# Designing a minibinder against a Triticinae Myb-like domain-containing protein

The target is a Myb-like domain-containing protein from Triticinae.

Target sequence: MDIGHANIGDIHLQWTEEDNLCLVNAWLNVPTDFVIGNENTARDFWNQVAEEYNANTADNRRRQPIQIKRRWSKMSSEILLFDGMWRRVDDAFTATGQYNQDLVSKSLEMYRLEQNQSFKFLNMWMFI

Starting binder: MRKRSKPMLKLAVVAAIKAWDSNSEQNEESYSELVEALKEILKDFGLEDLIEVIVKEKLTAKEILDKLDEYIEE

Co-folded model of the target and the binder:
Amino acid sequence: MDIGHANIGDIHLQWTEEDNLCLVNAWLNVPTDFVIGNENTARDFWNQVAEEYNANTADNRRRQPIQIKRRWSKMSSEILLFDGMWRRVDDAFTATGQYNQDLVSKSLEMYRLEQNQSFKFLNMWMFI
Amino acid sequence: MRKRSKPMLKLAVVAAIKAWDSNSEQNEESYSELVEALKEILKDFGLEDLIEVIVKEKLTAKEILDKLDEYIEE
Repeated sequence: MDIGHANIGDIHLQWTEEDNLCLVNAWLNVPTDFVIGNENTARDFWNQVAEEYNANTADNRRRQPIQIKRRWSKMSSEILLFDGMWRRVDDAFTATGQYNQDLVSKSLEMYRLEQNQSFKFLNMWMFI
Repeated sequence: MRKRSKPMLKLAVVAAIKAWDSNSEQNEESYSELVEALKEILKDFGLEDLIEVIVKEKLTAKEILDKLDEYIEE
């Protein structure tokens, strides 16, 4: 169905895999000043992440800092959850020196069963 | 076995400290719980020396993040 009327400059863009990787890189390149501090420090951090992201993406794919923060919150929480499941699977099988393709597949199934949805950020998890 | 990566370390430590800062009453008990969580993360990355500094000097969360940034920039 067609998208309704959107505000100028508020075109709804789906996050592509390339956009997600650009965001991960931007977040990794900015120091951790936002985690502890006042409201100005947190605002400055997300402005910096957005600047880094926007400098490495096309002009028509630029995002506001709040969009950057929201996406990062979603991706990072899901990646951490999957990483924890992968570690549990890896610990269970590390005793034999066995690895590796089966472990990721088992972790994906565990995530699907526990979260009632497929893990969507495998490429990001493998990147980092 | 998946290699331990600096990006994953940053993600895990920042997430733990952010959760502590956002959701916990900041007192001795909750700080001790944060330190225990950080020990598990840092042990996985072989950073036992940093664990010792955190505990011995009772580093604040900001000081811990500053040390993390220094490590990552190496």

All structures and binding changes described here are computed predictions, not measurements.

## The N-terminal loop and helix 1

The S5W/V14L design, modelled with the target, is seemingly a far weaker binder. In the parent sequence, loop residue S5 hydrogen-bonds to the backbone of target I128, and V14 in helix 1 rests against target W27, T32, F34 and V35. The variant cannot be placed reliably. Either larger side chain might crowd its site.

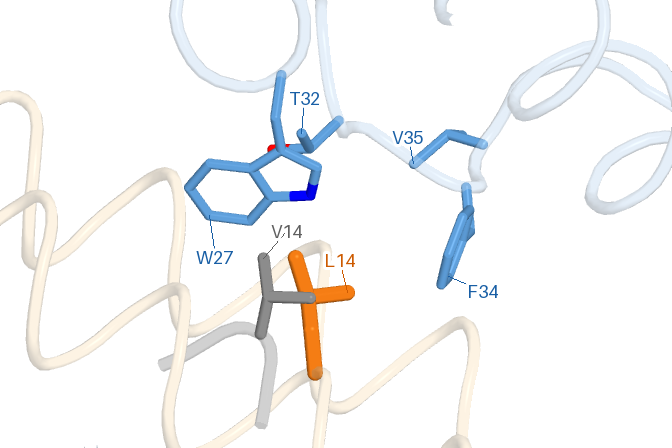
V14L with target W27, T32, F34 and V35, showing the old side chain in gray, the new in orange and target residues in blue. In every panel, a dashed line is a polar contact in that particular model; a bond that most other predictions lack is treated as absent in the text.

For K10R, the predicted verdict is impaired binding. Binder K10 lies along target W27, L28 and T32 and hydrogen-bonds to the backbone of L28 and V30. Arginine keeps the charge, but its broader tip may fit poorly; no dependable structure is available to check.

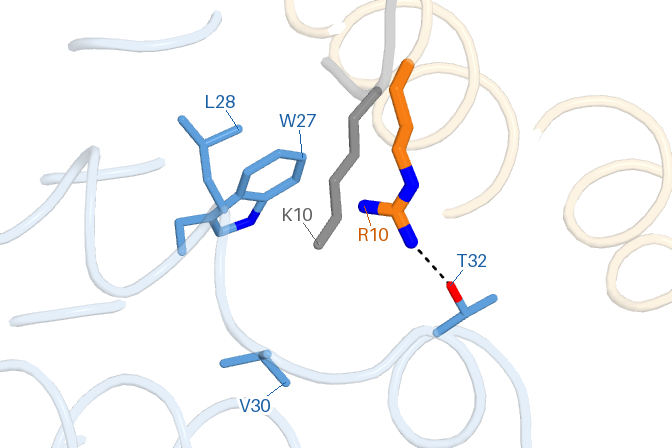
K10R with target W27, L28, V30 and T32.

Introduce R4Y/W20F and modelled binding declines. Binder R4 sits near the like-charged target R87, while W20 in helix 1 has no consistent target partner. Removing a repulsion should help, so these contacts do not explain the loss, and the new placement is uncertain.

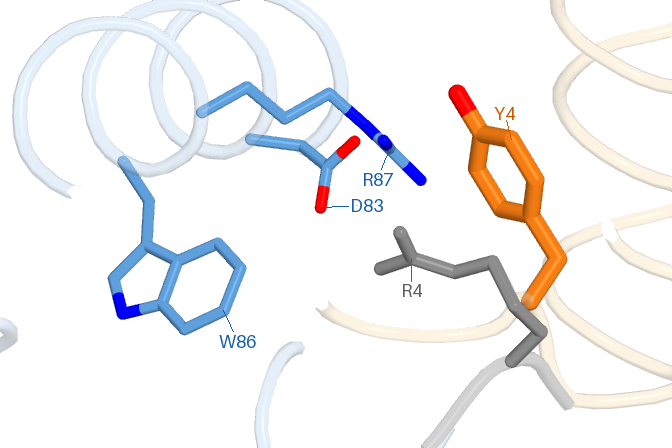
R4Y with target D83, W86 and R87.

The computed binding call for L11F is a loss. Binder L11 nestles among target W27, W72, S76, I79 and L80. Phenylalanine is also hydrophobic, but no reliable complex emerges, suggesting that the pocket has trouble accepting a rigid ring.

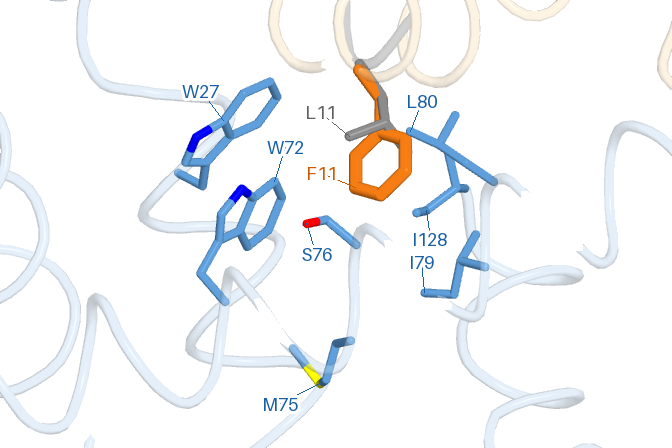
L11F with target W27, W72, S76, I79 and L80.

The P7Y design is expected to lose affinity. Binder P7, early in helix 1, touches target L28 and I128. Tyrosine may be too large for that spot, though its position is unresolved.

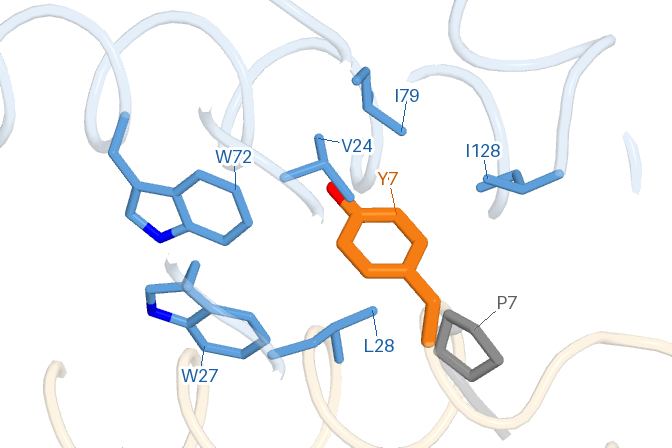
P7Y with target W27, L28 and I128.

## Helix 4

Carrying A61V, the binder is predicted to bind about as well as the parent sequence. Valine turns a glancing contact with target I36 into real packing, but binder V14 leaves target F34, and binder D69 loses its backbone hydrogen bond to target T32. These changes may cancel, and A61 stays.

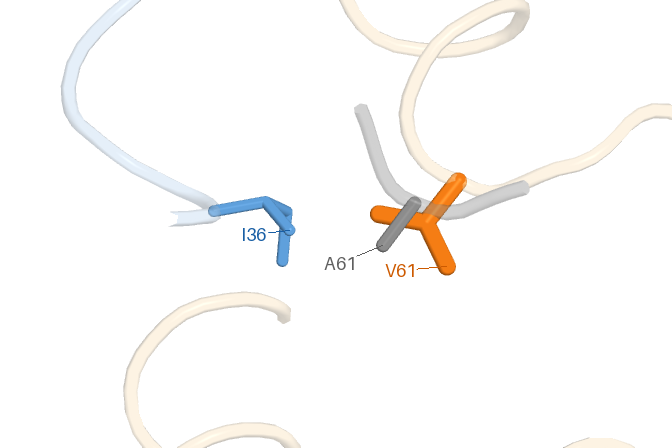
A61V with target I36.

Modelled in complex, D69E is seemingly no different as a binder. Glutamate retains a hydrogen bond to target T32 but gives up aspartate's packing and backbone bond there. Elsewhere, binder D44 gains packing against target R87, and binder K10 loses its bond to target V30. The substitution is not kept.

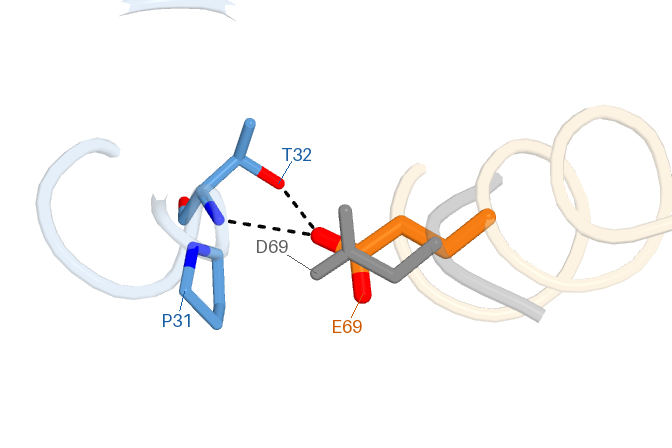
D69E with target P31 and T32.

## The hydrophobic face of helix 1

For M8E/A15G, the computed verdict is severely impaired binding, with no trustworthy pose. In the parent sequence, M8 lies against target D83 and I128, and A15 grazes target L80. Glutamate could be repelled by D83, and glycine could loosen the helix; the effects cannot be separated.

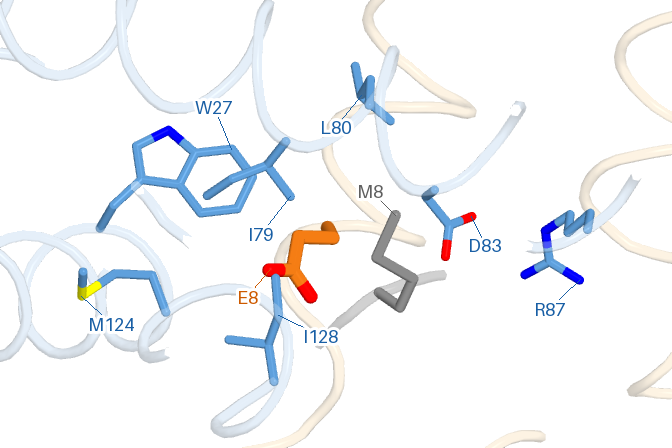
M8E laid onto the earlier design's pose, with target I79, L80, D83 and I128.

Introduce L11W and predicted binding falls steeply. Leucine's fit among target W27, W72, S76, I79 and L80 gives way to an uncertain placement. Tryptophan fares worse than the smaller phenylalanine, which points to a size limit in this pocket.

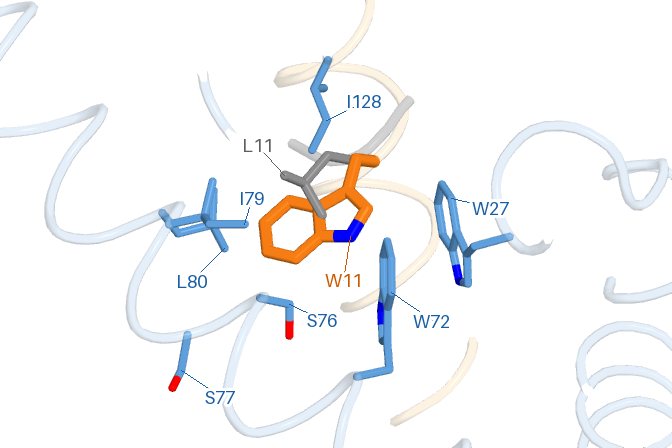
L11W with target W27, W72, S76, I79 and L80.

## Charged residues around the rim

The computed call for R4H is a large gain. Histidine makes no persistent target contact, but the like-charge pairing with target R87 disappears. Neighbouring binder K3 now forms a backbone hydrogen bond with R87 and salt bridges with target D90 and D91. This apparently outweighs losing binder D44's salt bridge to R87 and binder V14's contact with target F34. R4Y/W20F also removes the charge, so either the choice of replacement matters or W20F is costly. The R4H design becomes the parent sequence.

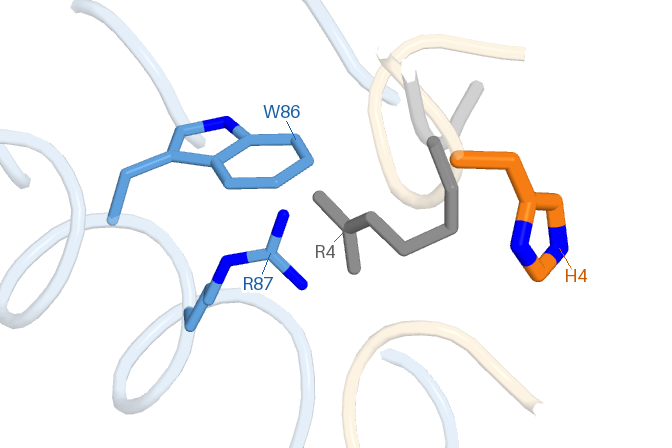
R4H with target W86 and R87.

The D21E/D44N design is expected to keep roughly the same affinity. Binder position 21 trades packing against target I36 for a hydrogen bond to the backbone of target G37. In helix 2, N44 preserves the contacts with target R87 while removing a negative charge near target D91. With no evident net benefit, neither substitution is retained.

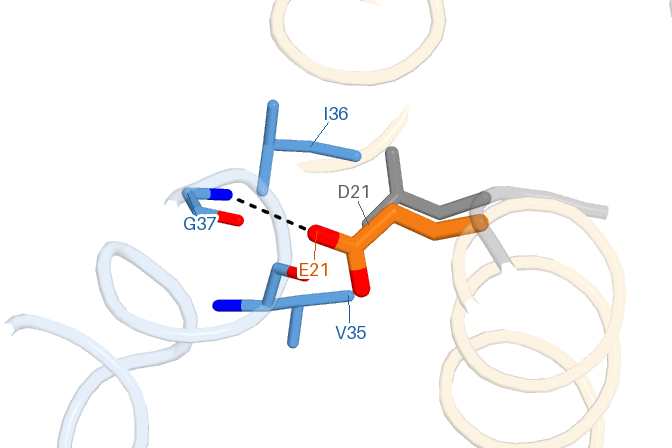
D21E with target V35, I36 and G37.

Carrying D69A, the binder is predicted to be far weaker than the parent sequence. Alanine loses both the hydrogen bond and the packing with target T32, and binder K3 loses contacts with target W86, R87 and D90. Since glutamate keeps a hydrogen bond and is tolerated, that bond probably matters.

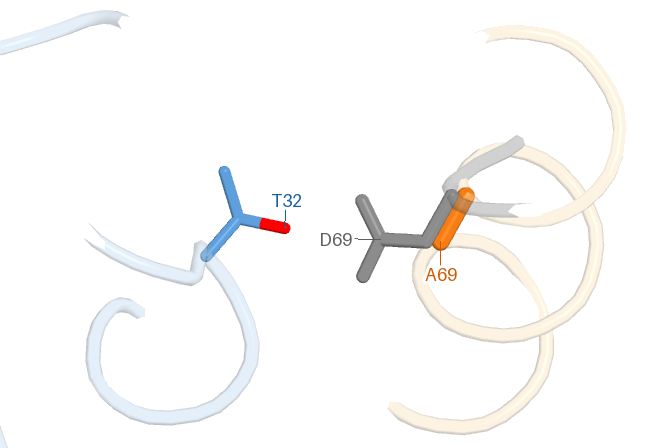
D69A with target T32.

The modelled K62A design is seemingly a weaker binder. K62 in helix 4 only brushes target D33 and I36, and alanine brushes I36 alone. Lost attraction to D33 may contribute, as may indirect shifts: binder K3 loses its bond to target R87, and binder K10 and V14 replace L65 against target T32.

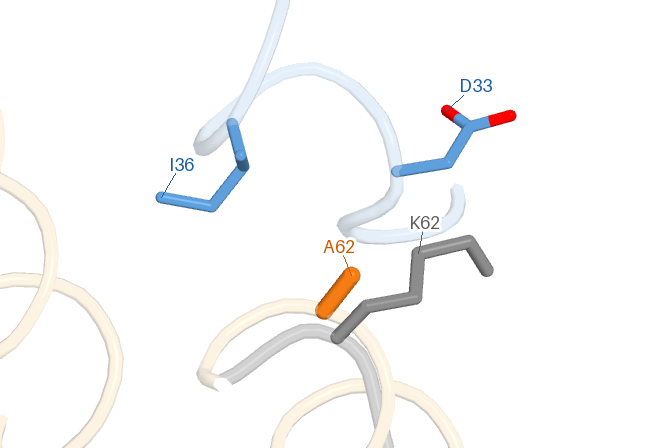
K62A with target D33 and I36.

## Helix 1 and its flanking contacts

For K3T/V14F, the predicted verdict is greatly impaired binding. Threonine abandons all of lysine's contacts with target W86, R87, D90 and D91. Binder F14 still meets target W27 and V35 and adds T32, while helix 4 loses some packing. The missing salt bridges are a plausible cause, but the ring may share the blame.

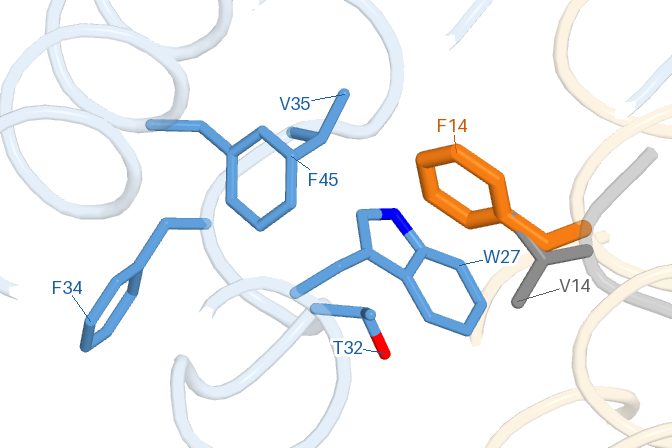
V14F with target W27, T32, F34, V35 and F45.

Introduce M8D/A15V and computed binding drops sharply, leaving no credible pose. Binder M8 contacts target I79, L80, D83 and I128 in the parent sequence, and A15 skims L80. As with M8E, an acid seems ill suited to a greasy patch beside an aspartate, although both designs also alter position 15.

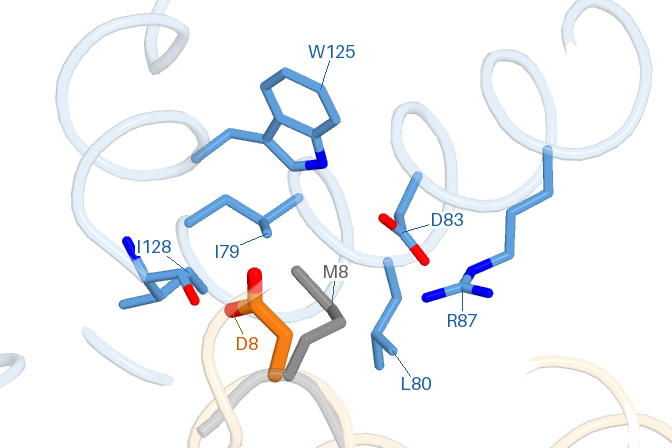
M8D laid onto the earlier design's pose, with target I79, L80, D83 and I128.

The predicted binding call for L11I/A15N is a gain. Isoleucine keeps target W27, W72 and L80 and exchanges S76 for I128. Asparagine goes beyond alanine's faint contact, packing against L80 and hydrogen-bonding to W72 and S76. Binder K18 also reaches target F45, though P7, K10 and D69 of the binder each lose a contact. The pair seems to fill the pocket while satisfying its polar edge. Neither can be credited alone, and both enter the parent sequence.

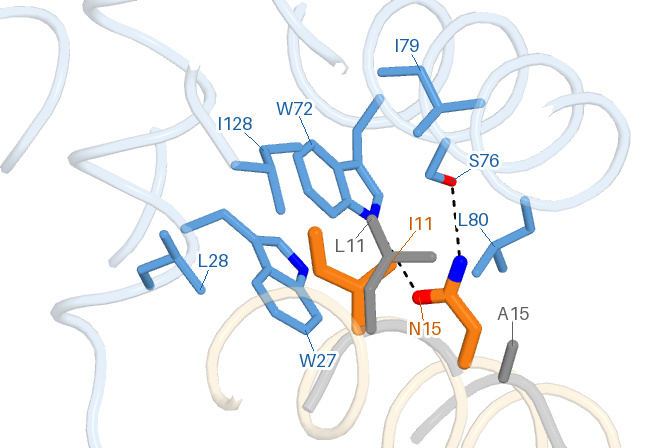
L11I/A15N with target W27, W72, S76, L80 and I128.

The S22E design is expected to gain affinity. Serine has no regular partner, whereas the longer, negative glutamate hydrogen-bonds to target W46 and forms a salt bridge with target K69, probably extending the useful face of helix 1. Binder D69 also regains packing against target T32. S22E is carried forward.

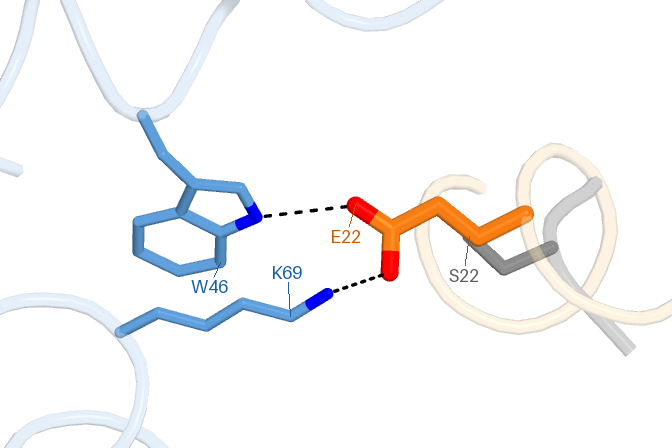
S22E with target W46 and K69.

Carrying K3R/L65S, the binder is predicted to be much weaker than the parent sequence. Arginine retains the salt bridges to target D90 and D91 but brings its charge close to target R87. In helix 4, serine exchanges leucine's packing against target T32, V35 and I36 for contact with F34, and binder V14 and K18 let go of V35. Repulsion, lost hydrophobic cover or both may be responsible, and the pair is dropped.

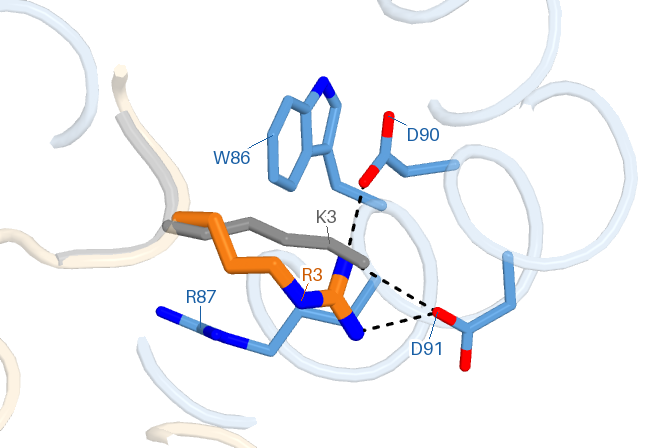
K3R with target W86, R87, D90 and D91.

## The whole interface

The best design carries R4H/L11I/A15N/S22E. It is predicted to bind far better than the starting binder, with a confidently modelled interface.

Final sequence: MRKHSKPMLKIAVVNAIKAWDENSEQNEESYSELVEALKEILKDFGLEDLIEVIVKEKLTAKEILDKLDEYIEE

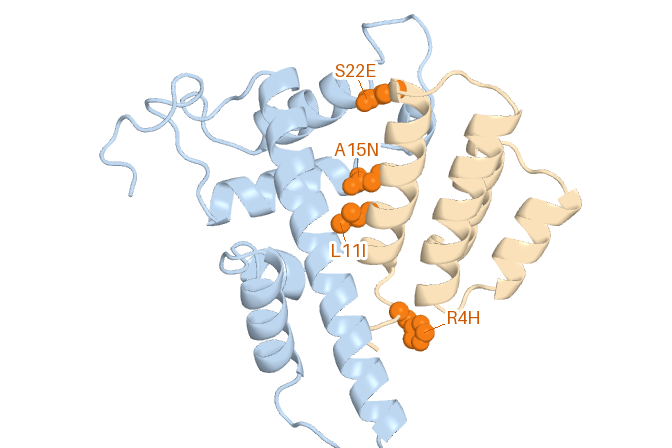
The final complex, with the target in pale blue, the binder in pale orange and side chains that differ from the start as orange spheres.

The predictions favor a helix 1 that presents aliphatic side chains, P7, M8, I11 and V14, to the target surface around W27, L28, V35, W72, L80 and I128. Along the same helix, they favor lysine at 10 for the target backbone, asparagine at 15 (tested alongside I11) for target W72 and S76, and glutamate at 22 for target W46 and K69.

In the binder's N-terminal loop, they favor lysine at 3 facing target D90 and D91, with histidine in place of arginine at 4. In helix 4, they favor keeping K62, a hydrophobic L65 against target T32, V35 and I36, and an aspartate or glutamate at 69 to hydrogen-bond with T32.

They argue against aromatic rings at binder positions 7 and 11, arginine at 10, and alanine at 62 or 69. Acids at 8, larger residues at 14, threonine or arginine at 3, and serine at 65 also look best avoided, though that evidence comes only from paired substitutions.